Mutating a minibinder against an Enterococcus YopX family protein

The binder in this study covers a mixed surface of strands, loops and a little helix on a YopX family protein from Enterococcus, where nonpolar side chains lie alongside polar and charged groups. The binder is a 69-residue miniprotein with three helices. Every structure and binding effect described here is a computational prediction, not a measurement.

Target sequence: MIKFRAWVKPGVLSNHLDGVIAEAKPDFLGMNCLVKRNDLAGNECFDEIFDFDDVVLMQYTGLYDVNGKQYCQDDLVKWNGNIYRLIHGTYAFELYGFYYQMQDDPWDYFSEGAYLEGEIIGNIYANPELLSSEIK

Starting binder: DEEEELQEFLEEVYNMAQKILYSKLPLEDKEEILEELKEKADEIFDDPESKNIIDRFFNFLFSQLRRNQ

Here is the predicted structure of the unmutated complex.
Amino acid sequence: MIKFRAWVKPGVLSNHLDGVIAEAKPDFLGMNCLVKRNDLAGNECFDEIFDFDDVVLMQYTGLYDVNGKQYCQDDLVKWNGNIYRLIHGTYAFELYGFYYQMQDDPWDYFSEGAYLEGEIIGNIYANPELLSSEIK
Amino acid sequence: DEEEELQEFLEEVYNMAQKILYSKLPLEDKEEILEELKEKADEIFDDPESKNIIDRFFNFLFSQLRRNQ
């Protein structure tokens, strides 16, 4: 079973102007997504349903970083001194350069071994400030 | 049952579509592949309710594809 994370877009929730990232279960028959909300004050979690147009779905990889955290689509990955965006490539998950534009490097097959040395440092939705940075 | 089979099928199509979306293929080729997938879906699930769900699903995929270009 494929696992997902969702970003509930800014403006969808009046009390979360930057959006919310949470575990999700898409329903492709209804074109909506069940999002497991645990960002609320208090001691309760609850599920909330959003239309697909209100979220960004991200697919988990089944691969783990050096800290035991599972890589997910659109994670920002520190690897070999650089920050990369993890994308879902044609044959496997791939690293995409730290620029907003796709780099033309078809040989960056993350799933073939680079994941063993990588570290998740955020994602493009929760950490947009990292997209404008360079790592020496 | 038939709803479960359609759900599993559409989940698999979504996964393939995401690979296509982020590929380096030209937009025209991406659209052609999605159109072929829709034709296959329409052949497998030919009842009116399934066709309506399939149409909504692929319209969403096409919209997503065009926004990400």

At the outset, binder helix 1 runs from target L29 and F28 toward Q59 and H88, while helix 3 meets target F28, L29, M31 and F52. Each trial mutates the working design, the best so far, and is judged against it.

Trial 1. Taken together, E3M and K19A appear to favor binding. These helix 1 positions initially rest against target L29 and H88, respectively, and the new side chains only graze them. Binder Q7 also loses its hydrogen bonds to the target backbone, so the contacts do not explain the gain. Both mutations enter the working design.

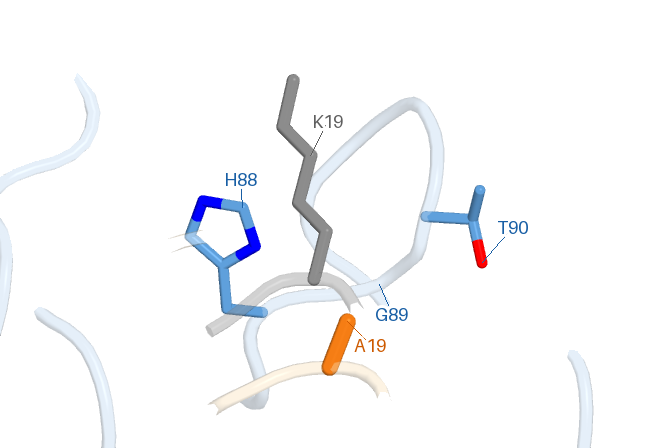
K19A beside target H88, G89 and T90, with the old side chain gray, the new one orange and target residues blue. Dashes in these pictures mark polar contacts in a single prediction; the text goes by what most predictions agree on, which may be fewer bonds.

Trial 2. For the K24E and F60V variant, we'd expect weaker binding than the working design's. Binder loop residue 24 loses its light touch on target Y96. In helix 3, the smaller valine still meets target M31 and F52 but no longer reaches D53, and binder R67 comes near the like-charged target K9. Lost packing and repulsion may both contribute, and neither mutation is kept.

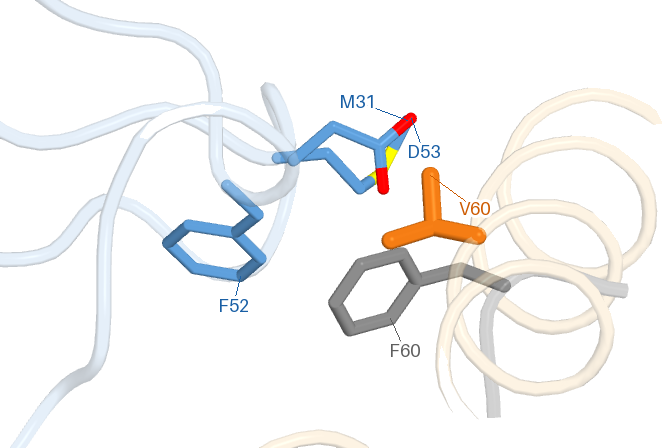
F60V with target M31, F52 and D53.

Trial 3. Computationally, the binder carrying L10R and E11P binds far less favorably than the working design. Both original helix 1 residues lie against target F28, and the variant has no reliable placement. Arginine probably brings charge into a nonpolar contact, while proline may disrupt the helix.

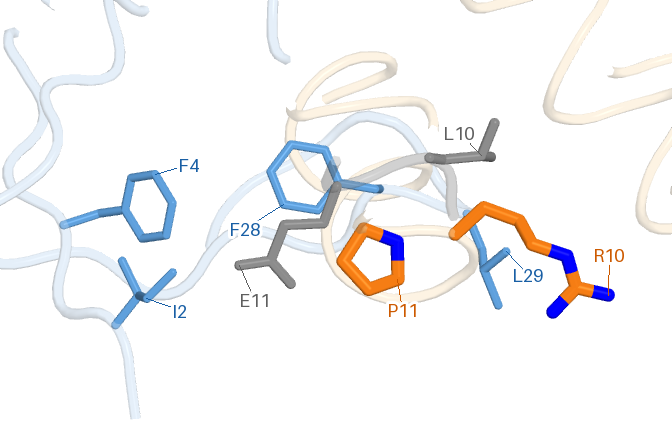
L10R and E11P, laid onto the earlier design's pose, near target I2, F4, F28 and L29.

Trial 4. As a set, M3F, Y14V and A19Y appear to disfavor binding. In helix 1, Y14 covers target F28 and L57, while M3 brushes target L29 and A19 brushes target H88 and G89. The new contacts are uncertain, but valine may leave a gap where the ring sat, and the added aromatics may crowd their neighbors.

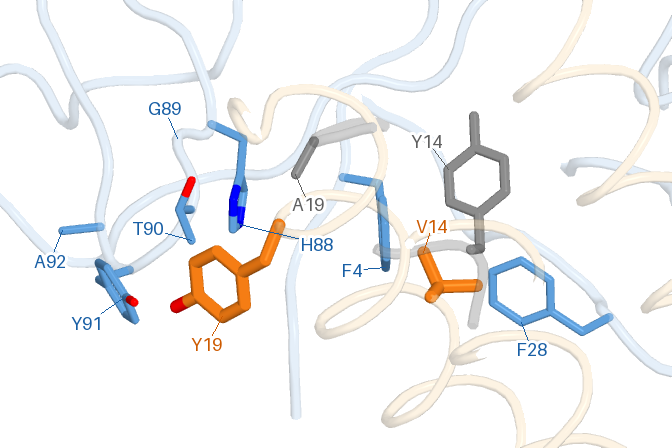
A19Y and Y14V among target F4, F28, H88 and G89.

Trial 5. With Y14F, N15S and Y22G, all in helix 1, we'd expect stronger binding. Lacking the hydroxyl, binder F14 contacts target F4 as well as F28 and L57, a fittingly nonpolar group. Serine hydrogen-bonds to target Q59, which asparagine only skimmed, while glycine gives up tyrosine's contact with target R85. Binder Q7 gains hydrogen bonds to the backbone of target P26, F28 and L29. The credit cannot be divided, and all three mutations are carried forward.

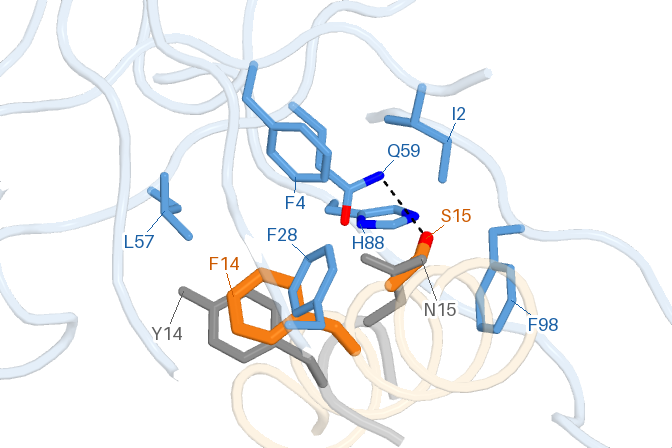
Y14F and N15S facing target F4, F28, L57 and Q59.

Trial 6. The binder carrying M3Y, S15N and F60L is computed to bind much less favorably. The mutations alter binder M3's contact with target L29, S15's hydrogen bond to target Q59, and F60's packing against target M31 and F52. No dependable pose emerges. Restoring asparagine may forfeit the hydrogen bond, though the other changes could matter as much.

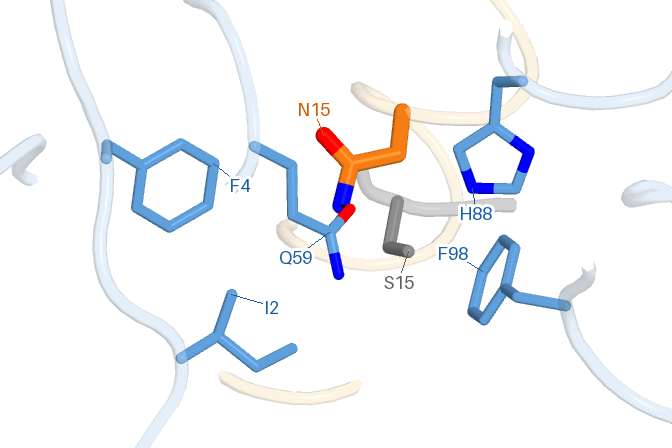
S15N near target Q59, H88 and F98.

Trial 7. In combination, Q7E, L10V and R56E appear to disfavor binding strongly. Binder Q7 hydrogen-bonds to the target backbone, L10 rests on target F28, and helix 3's R56 skirts target L29 through M31. The variant cannot be placed with confidence. Glutamate lacks glutamine's amide donor and would be a poor partner for backbone carbonyls, while valine may be too short.

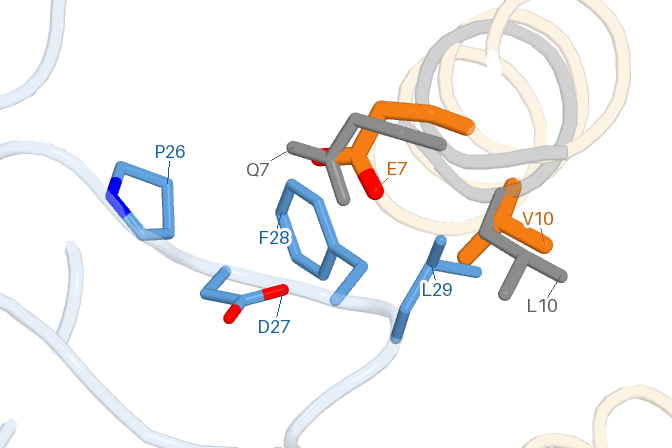
Q7E and L10V along target P26, D27, F28 and L29.

Trial 8. For L10I with F60I, we'd expect much weaker binding. The original residues meet target F28 from helix 1 and target M31 and F52 from helix 3, and the new arrangement is unresolved. Both positions stay nonpolar, which suggests that shape matters: isoleucine branches next to the backbone and may fit poorly.

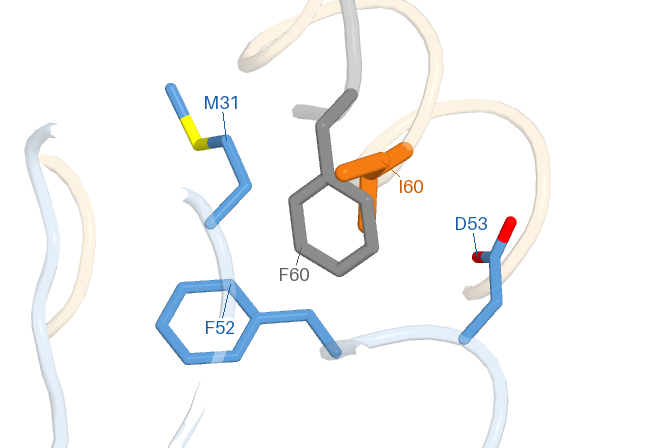
F60I beside target M31, F52 and D53.

Trial 9. Computationally, the binder with E11F and F60T binds far less favorably. Binder E11 lies against target I2 and F28, and F60 against target M31 and F52. With no trustworthy pose, one can only infer that the ring is too bulky at position 11, or threonine too short and polar at 60.

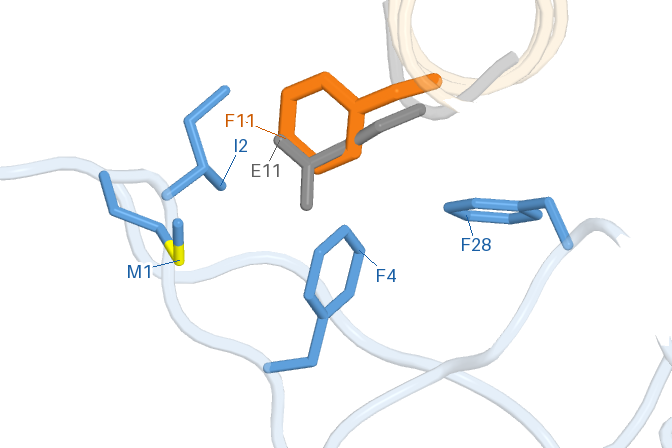
E11F near target M1, I2, F4 and F28.

Trial 10. Taken together, E11V, I33L and F60M appear to favor binding. Valine replaces a charge with a compact nonpolar group and adds target F4 to its contacts with I2 and F28. Flexible methionine keeps target M31 and F52 and also reaches F28. In helix 2, residue 33 loses contact with target F93. Binder R56 settles onto target M31 as binder F57 leaves it, and target L29 loses its packing with binder M3 and its hydrogen bond with Q7. Fuller nonpolar packing plausibly outweighs these losses, and all three mutations are kept.

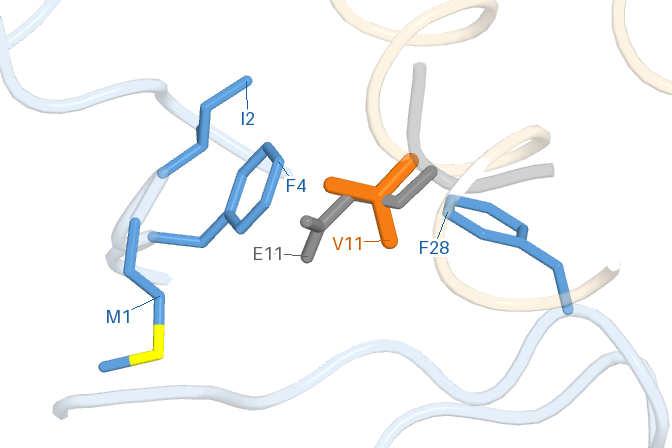
E11V with target M1, I2, F4 and F28.

Trial 11. For the G22Q, F57I and M60V variant, we'd expect far weaker binding. At the end of helix 1, glutamine contacts target Q73 and I87 and hydrogen-bonds to D74 and the H88 backbone. Binder I57 adds target M31 and F52 while keeping F28, but binder V60 retains only M31. The added contacts may not compensate for losing methionine's reach and phenylalanine's ring.

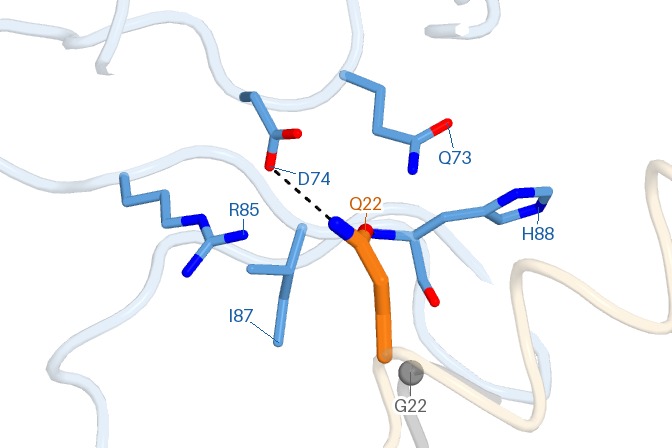
G22Q among target Q73, D74, I87 and H88.

Trial 12. The binder carrying L10N, K24R and F57W is predicted to bind much less favorably. Binder L10 and F57 both press on target F28, and loop residue K24 meets target Q103. The variant's placement is uncertain, but polar asparagine and bulky tryptophan could each upset the packing around target F28.

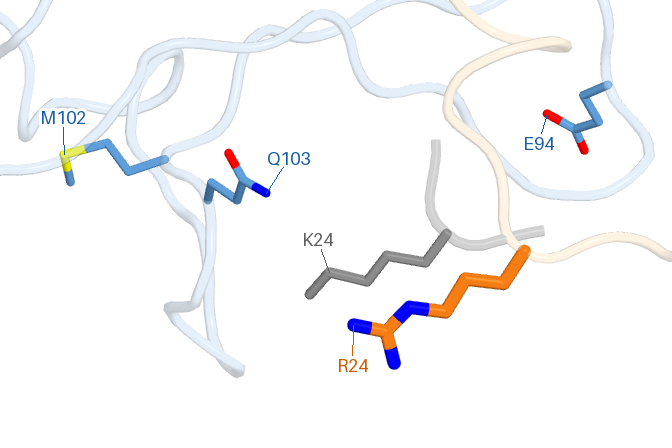
K24R near target E94, M102 and Q103.

Trial 13. As a group, F14I, Q18D and I53K appear to disfavor binding sharply. In helix 1, F14 spans target F4, F28 and L57, and Q18 grazes target H88; in helix 3, I53 covers target L29. No reliable complex results, perhaps because a broad ring is removed and a charge lands beside the target's leucine.

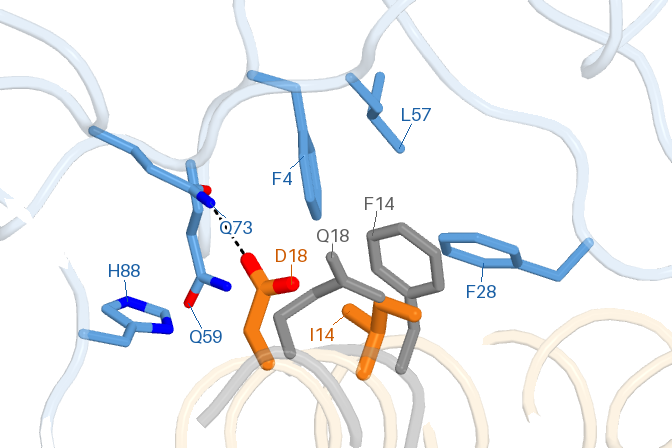
F14I and Q18D with target F4, F28, L57 and H88.

Trial 14. With F14V, R56Y and F57L, we'd expect binding to be much weaker. Both binder phenylalanines contact target F28, and R56 lies against target M31. The new contacts cannot be assigned, but two smaller aliphatic groups probably cover the target's ring less fully.

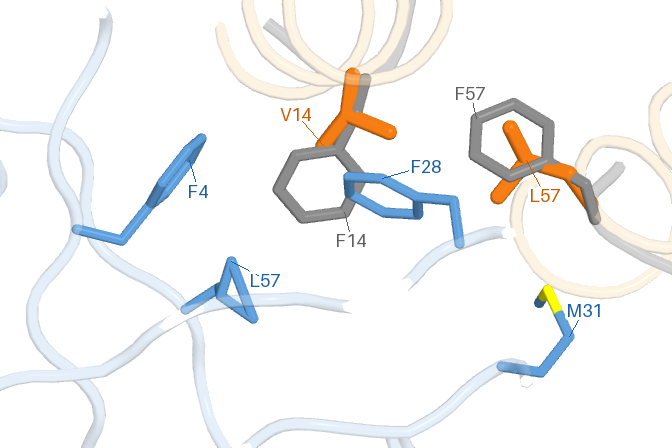
F14V and F57L around target F4, F28, M31 and L57.

Trial 15. Computationally, the binder bearing A19E, R56H and F57G binds far less favorably. The original residues touch target H88, M31 and F28, respectively, and the variant finds no clear pose. Glycine removes an aromatic contact and may loosen helix 3, while glutamate may not fit the space alanine occupies.

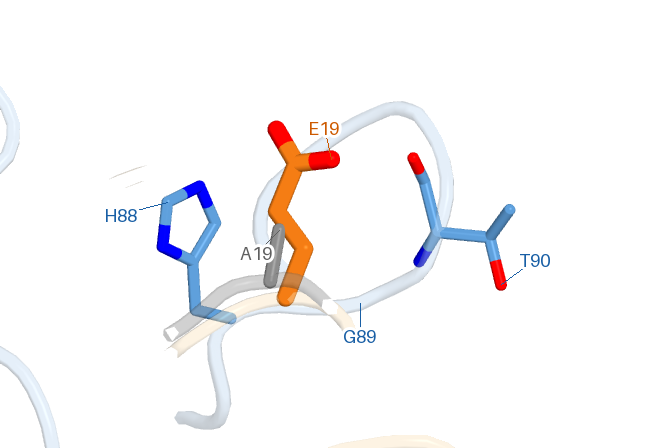
A19E beside target H88, G89 and T90.

Trial 16. Together, V11L, F14L and F57L appear to disfavor binding greatly. All three original side chains converge on target F28. The variant's geometry is unresolved, but since leucine is also hydrophobic, the result suggests a need for particular shapes here.

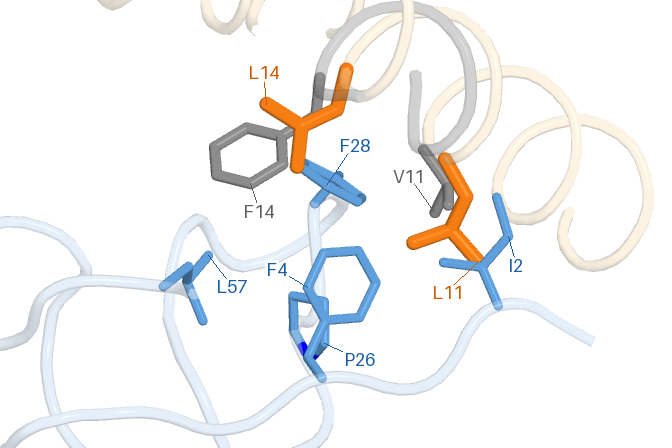
V11L and F14L against target I2, F4, F28 and L57.

Trial 17. For L10F, S23H and F57Y, we'd expect far weaker binding. The binder shifts, with F10 adding target L29 and Y57 adding target F52, while loop residue 23 loses its faint contact with target H88. Binder M3 and Q18 gain packing on target L29 and H88, but binder M60 leaves target F28. The larger side chains may displace a better-fitting arrangement.

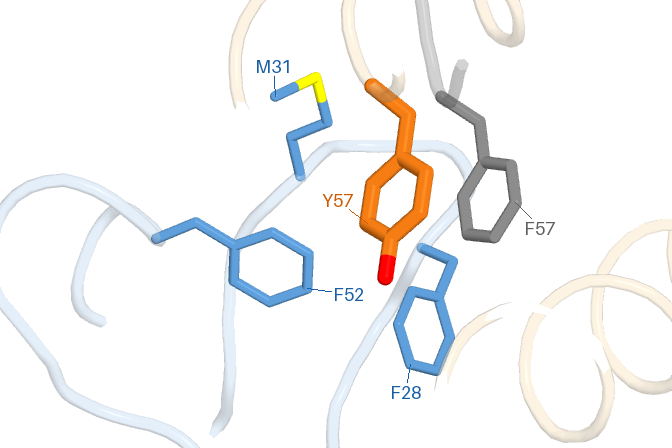
F57Y with target F28, M31 and F52.

Trial 18. The binder carrying E12K, S15E and F57L is computed to bind much less favorably. In helix 1, residue 12 loses its slight contact with target I2, while E15 keeps the hydrogen bond to target Q59 and leans on Q59 and F98. The new leucine touches target F28 and M31. Again the binder shifts and its M60 parts from target F28, which may contribute to the loss.

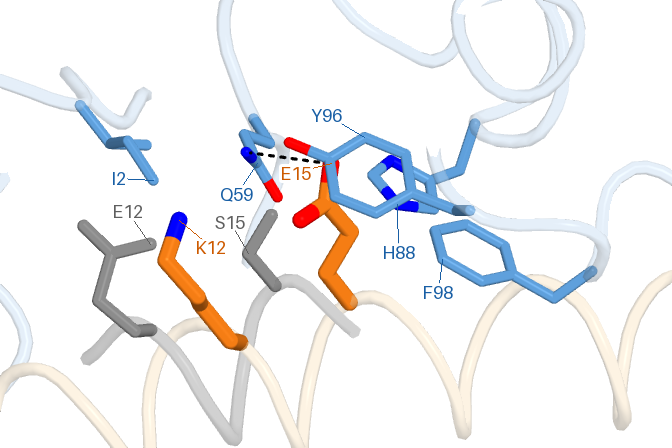
S15E and E12K near target I2, Q59 and F98.

Trial 19. Taken together, K24R, S63K and Q64L appear to favor binding. In the binder's loop, arginine trades lysine's contact with target Q103 for packing and a salt bridge with D105. In helix 3, K63 forms a salt bridge with target D53, where serine had no lasting contact; residue 64 has none before or after. Binder Q18 gains a hydrogen bond to target Q73. Charge pairing is a plausible explanation, and all three mutations are kept.

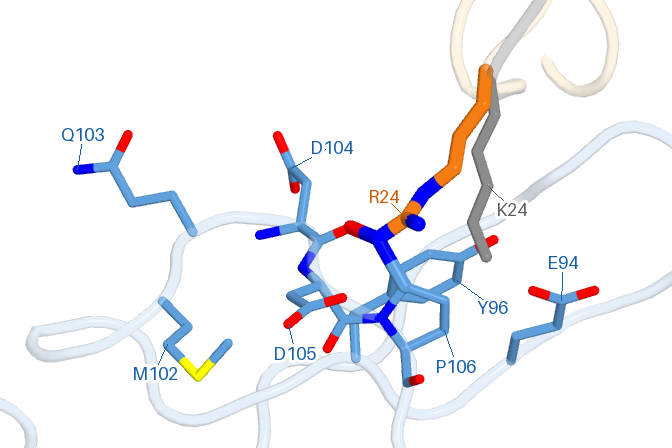
K24R with target Q103, D104, D105 and P106.

The best design combines the mutations of trials 1, 5, 10 and 19. It is predicted to bind far better than the starting binder, with a confidently modelled interface.

Final binder: DEMEELQEFLVEVFSMAQAILGSRLPLEDKEELLEELKEKADEIFDDPESKNIIDRFFNMLFKLLRRNQ

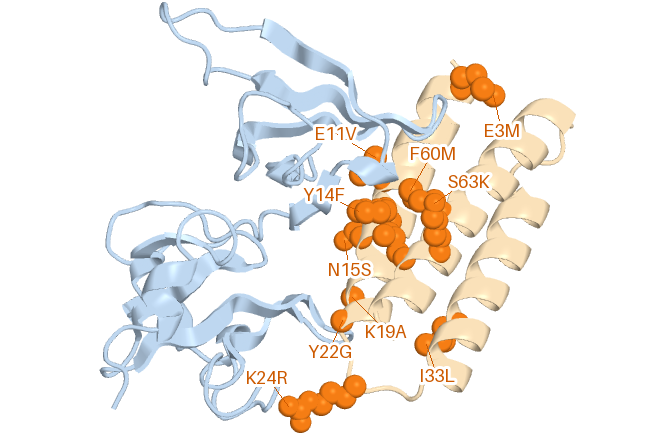
The final complex, with the target pale blue, the binder pale orange and side chains that differ from the start as orange spheres.

The predictions favor a closely fitted nonpolar cluster around target F28: leucine at binder position 10, compact valine at 11, phenylalanines at 14 and 57, and flexible methionine at 60. Beside it, binder L6 and I53 cover target L29, and R56 lies on target M31. Among polar contacts, they favor glutamine at 7 for the backbone of target P26 and F28, serine at 15 for target Q59, and glutamine at 18 for target Q73 and the L57 backbone. A small residue at 19 appears to suit target H88 and G89, and positive side chains at 24 and 63 pair with target D105 and D53.

The predictions disfavor variants that put new polar groups, proline or glycine into the cluster, replace either phenylalanine, or place a short branched residue at 60. Because every trial changes several residues, these preferences are inferences. Even so, extra contacts elsewhere do not rescue predicted binding in the variants that loosen the packing around target F28.